Shaping a nanobody against the UPF0102 protein I5731_06185

The starting design is a 123-residue nanobody that lays its CDR3 loop along a strand of the target, UPF0102 protein I5731_06185 from Alphaproteobacteria. Nothing here is measured: every structure and outcome comes from a structure prediction model.

Target sequence: MPDRSRRPSPGTGTARRRRAEGWGNTAERIVELILRARGWRVLARRFETHSGEIDLVVRRGGTVAFVEVKAREDLAGAAEAVDVRSRRRIVRAAMLFMQKHPALAGCDQRFDVALVRRWRWPVIITDAFRADD

Starting design: QLQLQESGPGLVKPSETLSLTCTVSGGSSSFSYYHWGWIRQPPGKGLEWIGHISSGGSTDYNPSLENRVTISVDTSKNQFSLKLSSVTAADTAVYYCARILRILDEPPYPDVRGQGTLVTVSS

Numbering is sequential along each chain. In CDR3, R102 and L104 form backbone hydrogen bonds with target T126 and I124, D105 makes salt bridges to target R38 and R60, and Y109 rests against target L75. In CDR1, Y34 meets target A79 and E80, and H35 hydrogen-bonds to target D127. Each candidate is built from, and compared with, the current lead.

Problem: What does I103H do in CDR3?

Solution: Predicted affinity falls sharply. I103 lies against target V123, and with histidine the model cannot place the nanobody reliably. A polar ring probably suits this hydrophobic strand poorly.

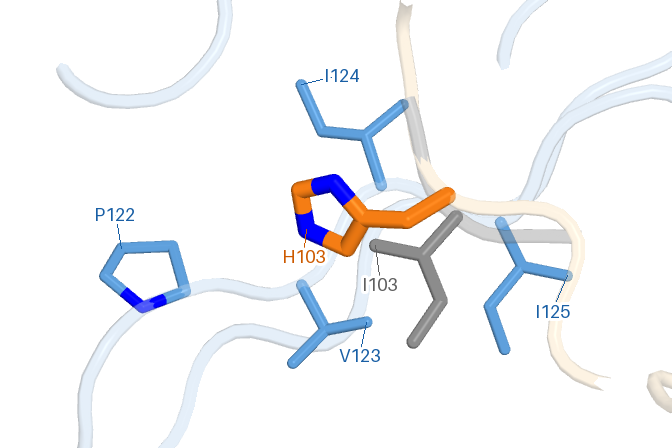
I103H near target V123, I124 and I125, with the old side chain gray, the new one orange and target residues blue. Here and below, any dashes link polar atoms that lie close in one sampled model; the description keeps to bonds found in a majority of the models.

Problem: How does Y33F+L101T+L104V fare?

Solution: It is far less likely to bind, by the model. In the current lead, Y33 touches target R87 and D133, L101 grazes target L75, and L104 covers target I124 and T126. The candidate has no dependable pose, so no single substitution can be blamed.

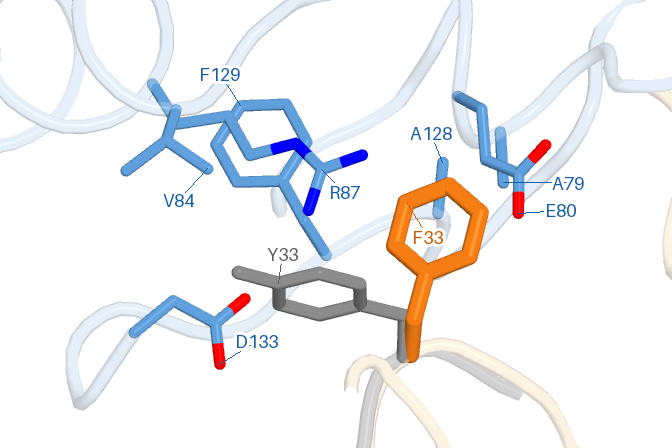
Y33F overlaid on the earlier pose, near target R87, F129 and D133.

Problem: What follows from R102L in CDR3?

Solution: Predicted affinity rises, and this becomes the current lead. Leucine keeps the backbone bond to target T126 but gives up arginine's salt bridge to target D127. That bridge appears dispensable, though the contacts do not explain the gain.

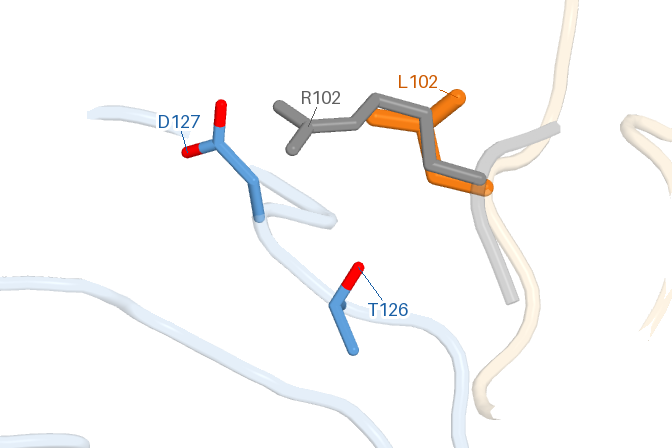
R102L beside target T126 and D127.

Problem: What is the effect of S54Y+L104E+D111A?

Solution: It is predicted to impair binding. In CDR2, Y54 gains packing and hydrogen bonds with target R130 and D133. E104 forms salt bridges to target R38 and R60 but stops packing against target I124, while binder D105 loses its bridge to target R38. Position 111 makes little contact either way. The new polar contacts may not repay these losses.

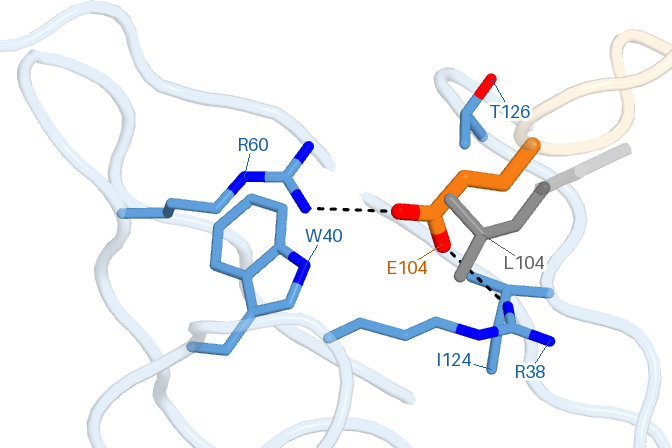
L104E among target R38, R60, I124 and T126.

Problem: How does H35Y+L102I+D105Y compare?

Solution: Predicted affinity is much lower. Y35 still hydrogen-bonds to target D127 but lacks histidine's packing and its bond to that residue's backbone. Y105 trades the salt bridge to target R38 for packing, plus hydrogen bonds to target W40 and R60. I102 keeps the backbone pairing. Either tyrosine could be costly, but neither is tested alone.

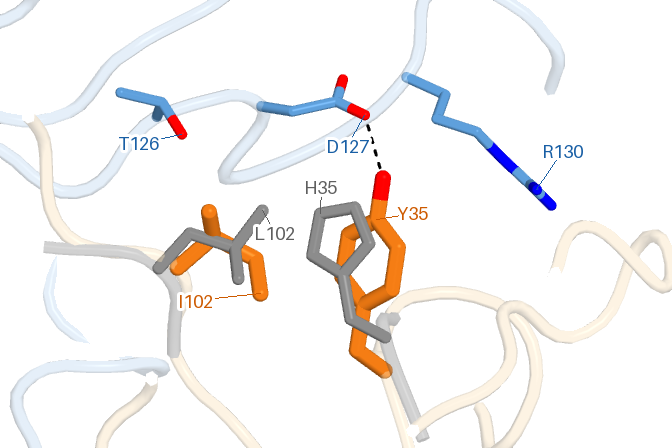
L102I and H35Y near target T126, D127 and R130.

Problem: What happens with Y34N+L102H+D105W?

Solution: The set is predicted to be strongly deleterious, and no trustworthy pose emerges. It replaces a tyrosine skimming target A79, E80 and R87, the leucine paired with target T126, and the aspartate bridging to target R38. Their separate effects are unknown.

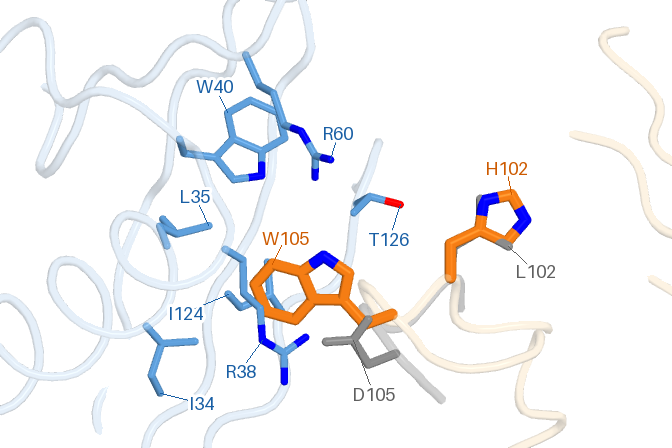
L102H and D105W near target R38, W40, R60 and T126.

Problem: What does Y33R+H35Y+L102P do?

Solution: Predicted affinity falls. R33 replaces aromatic packing against target F129 and D133 with a salt bridge to the latter, but sits near the like-charged target R130. Y35 loses hold of target D127, although P102 keeps the bond to target T126. The nanobody shifts, and its D105 parts from target R38.

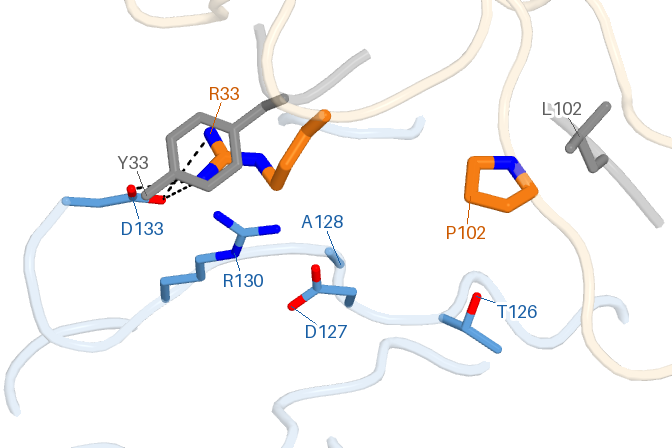
Y33R and L102P near target T126, R130 and D133, with the old binder overlaid on the new pose.

Problem: What about Y33G alone?

Solution: It is predicted to be neutral. Glycine gives up the ring's contact with target F129 and only brushes target A128 and D133, suggesting that the ring contributes little overall.

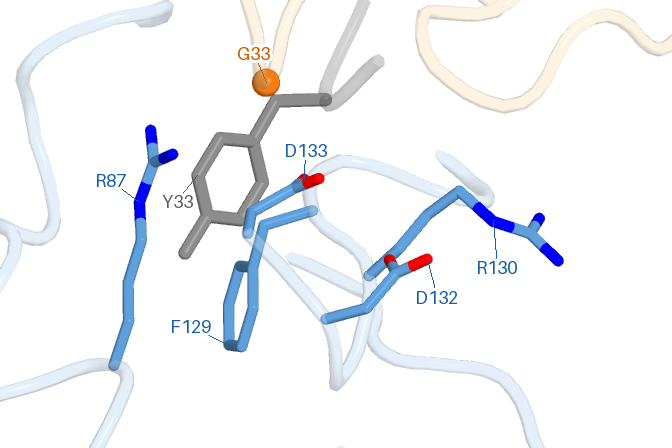
Y33G near target R87, F129 and D133.

Problem: How does R99H in CDR3 fare?

Solution: Predicted affinity is about unchanged, and R99 stays. Histidine loses the salt bridge to target E80, while the pose shifts and binder Y34 meets target F129, perhaps in compensation.

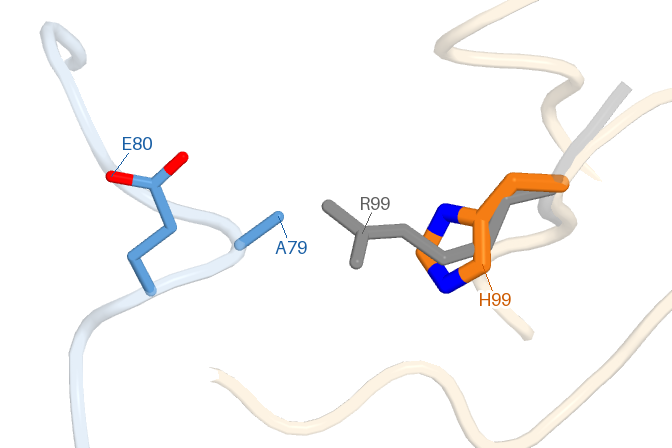
R99H beside target A79 and E80.

Problem: What follows from L102N?

Solution: The candidate is less likely to bind, by the model. The backbone bond to target T126 survives, but the pose moves and binder D105 switches from target R38 to R60. Leucine outperforms both asparagine and arginine, so its nonpolar side chain may help seat the loop.

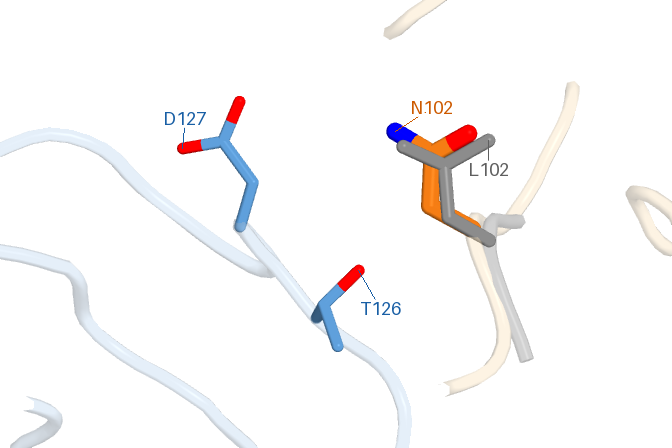
L102N beside target T126 and D127.

Problem: What is the effect of Y33G+S54Y+I103L?

Solution: Predicted affinity rises sharply, and all three substitutions enter the current lead. Where serine only grazes target R130, Y54 packs against target R130 and D133 and hydrogen-bonds to both. G33 bonds through its backbone to target R87, and L103 lies against target I125 instead of V123. In the shifted pose, binder Y34 and R99 press against target E80, and binder L101 against target A78. Since Y33G alone is neutral and S54Y also appears in a losing candidate, the gain may depend on the combination.

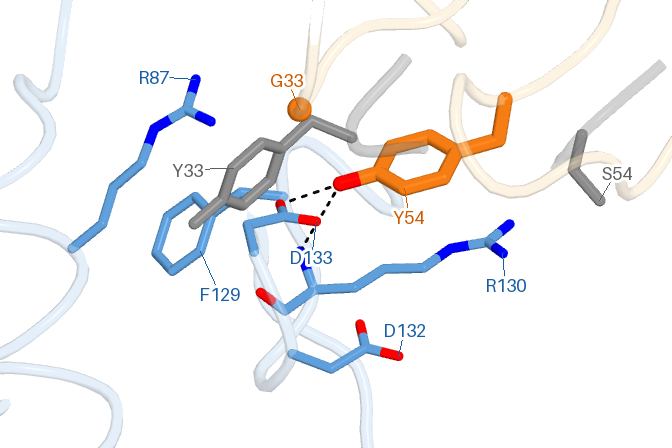
Y33G and S54Y near target R87, R130 and D133.

Problem: How does Y34F+L101H+L102G compare?

Solution: It is predicted to impair binding severely. F34 preserves the packing against target A79 and E80, but H101 loses target A78, and G102 keeps only part of the hydrogen bonding to target T126. Binder R99 and D111 also lose packing along target G77 to E80. Loosening this region may outweigh new contacts around target R38, W40 and R60.

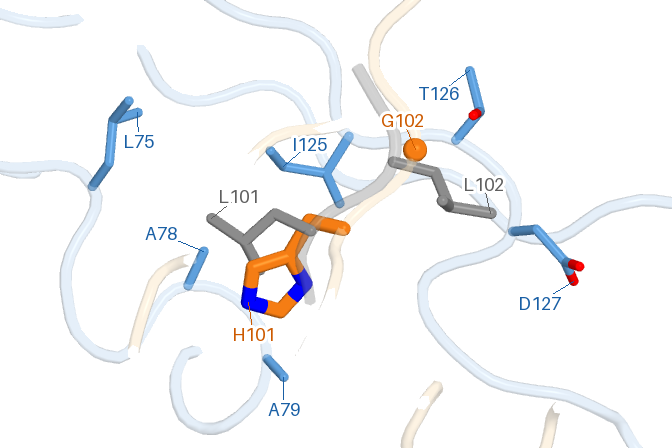
L101H and L102G near target A78, A79, I125 and T126.

Problem: What does D111K do in CDR3?

Solution: Predicted affinity is lower. D111 sits against target G77 and hydrogen-bonds to the backbone of target A78 and A79, whereas lysine makes only glancing contact. A carboxylate can accept bonds from backbone amides and lysine's amine cannot, a likely reason. Binder G33 and Y34 lose contacts too.

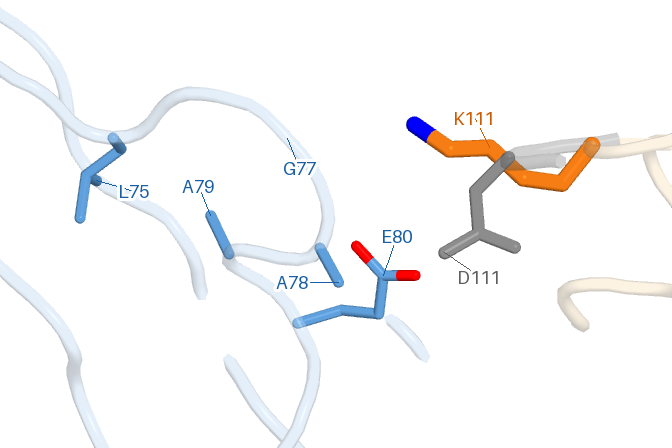
D111K beside target G77, A78, A79 and E80.

Problem: What happens with L104M+Y109L+D111P?

Solution: Predicted affinity falls steeply, and the model finds no convincing placement. The substitutions alter the leucine nestled against target R38, I124 and T126, remove the ring on target L75, and remove the carboxylate holding target A78 and A79. Any of them could contribute.

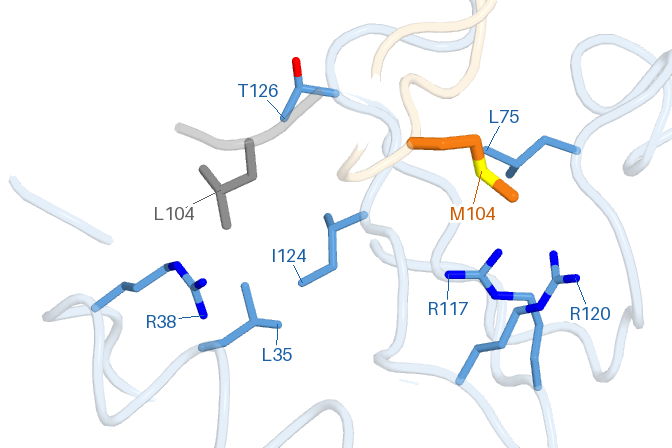
L104M overlaid on the earlier pose, near target R38, I124 and T126.

Problem: How does Y54M in CDR2 fare?

Solution: It is predicted to be strongly deleterious. Methionine merely brushes target D127, losing tyrosine's packing and hydrogen bonds with target R130 and D133, and binder G33 releases target R87. This single substitution suggests that the ring and its hydroxyl anchor this side of the interface.

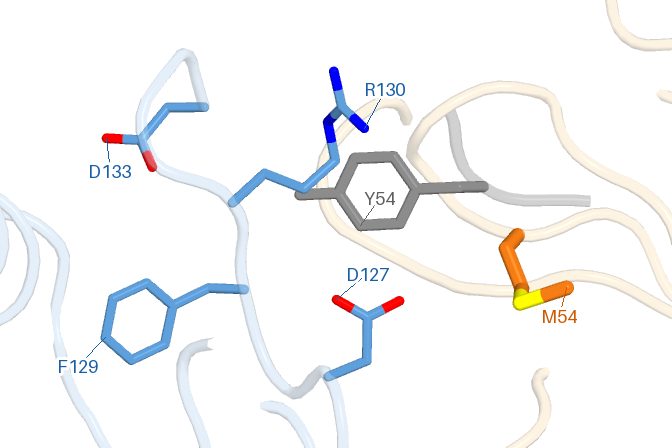
Y54M near target D127, R130 and D133.

The best design overall carries Y33G+S54Y+R102L+I103L, with a confidently modelled interface and far higher predicted affinity than the start.

Final design: QLQLQESGPGLVKPSETLSLTCTVSGGSSSFSGYHWGWIRQPPGKGLEWIGHIYSGGSTDYNPSLENRVTISVDTSKNQFSLKLSSVTAADTAVYYCARILLLLDEPPYPDVRGQGTLVTVSS

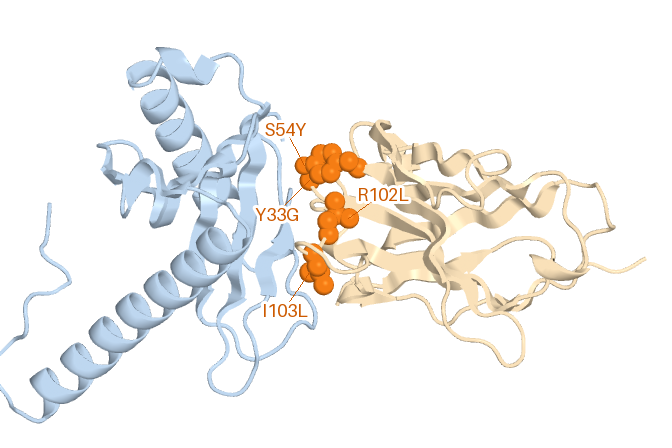
The final complex, with the target pale blue, the binder pale orange and side chains that differ from the start as orange spheres.

Against this target, the predictions favor a CDR3 whose backbone pairs with target I124 and T126, with leucines at binder positions 101 to 104 and hydrophobic packing against target A78, A79, I124 and I125. They favor tyrosine at binder position 54 for target R130 and D133, and aspartate at 111 for the backbone of target A78 and A79. Binder H35, D105 and Y109 engage target D127, R38 and L75 respectively and seem worth keeping, though they are only changed in combinations. Binder position 33 needs no side chain, and 99 tolerates histidine in an earlier lead.

The substitutions to avoid, by the model, are histidine at 103, arginine or asparagine at 102, lysine at 111 and methionine at 54. Extra salt bridges alone are a poor guide to predicted affinity here.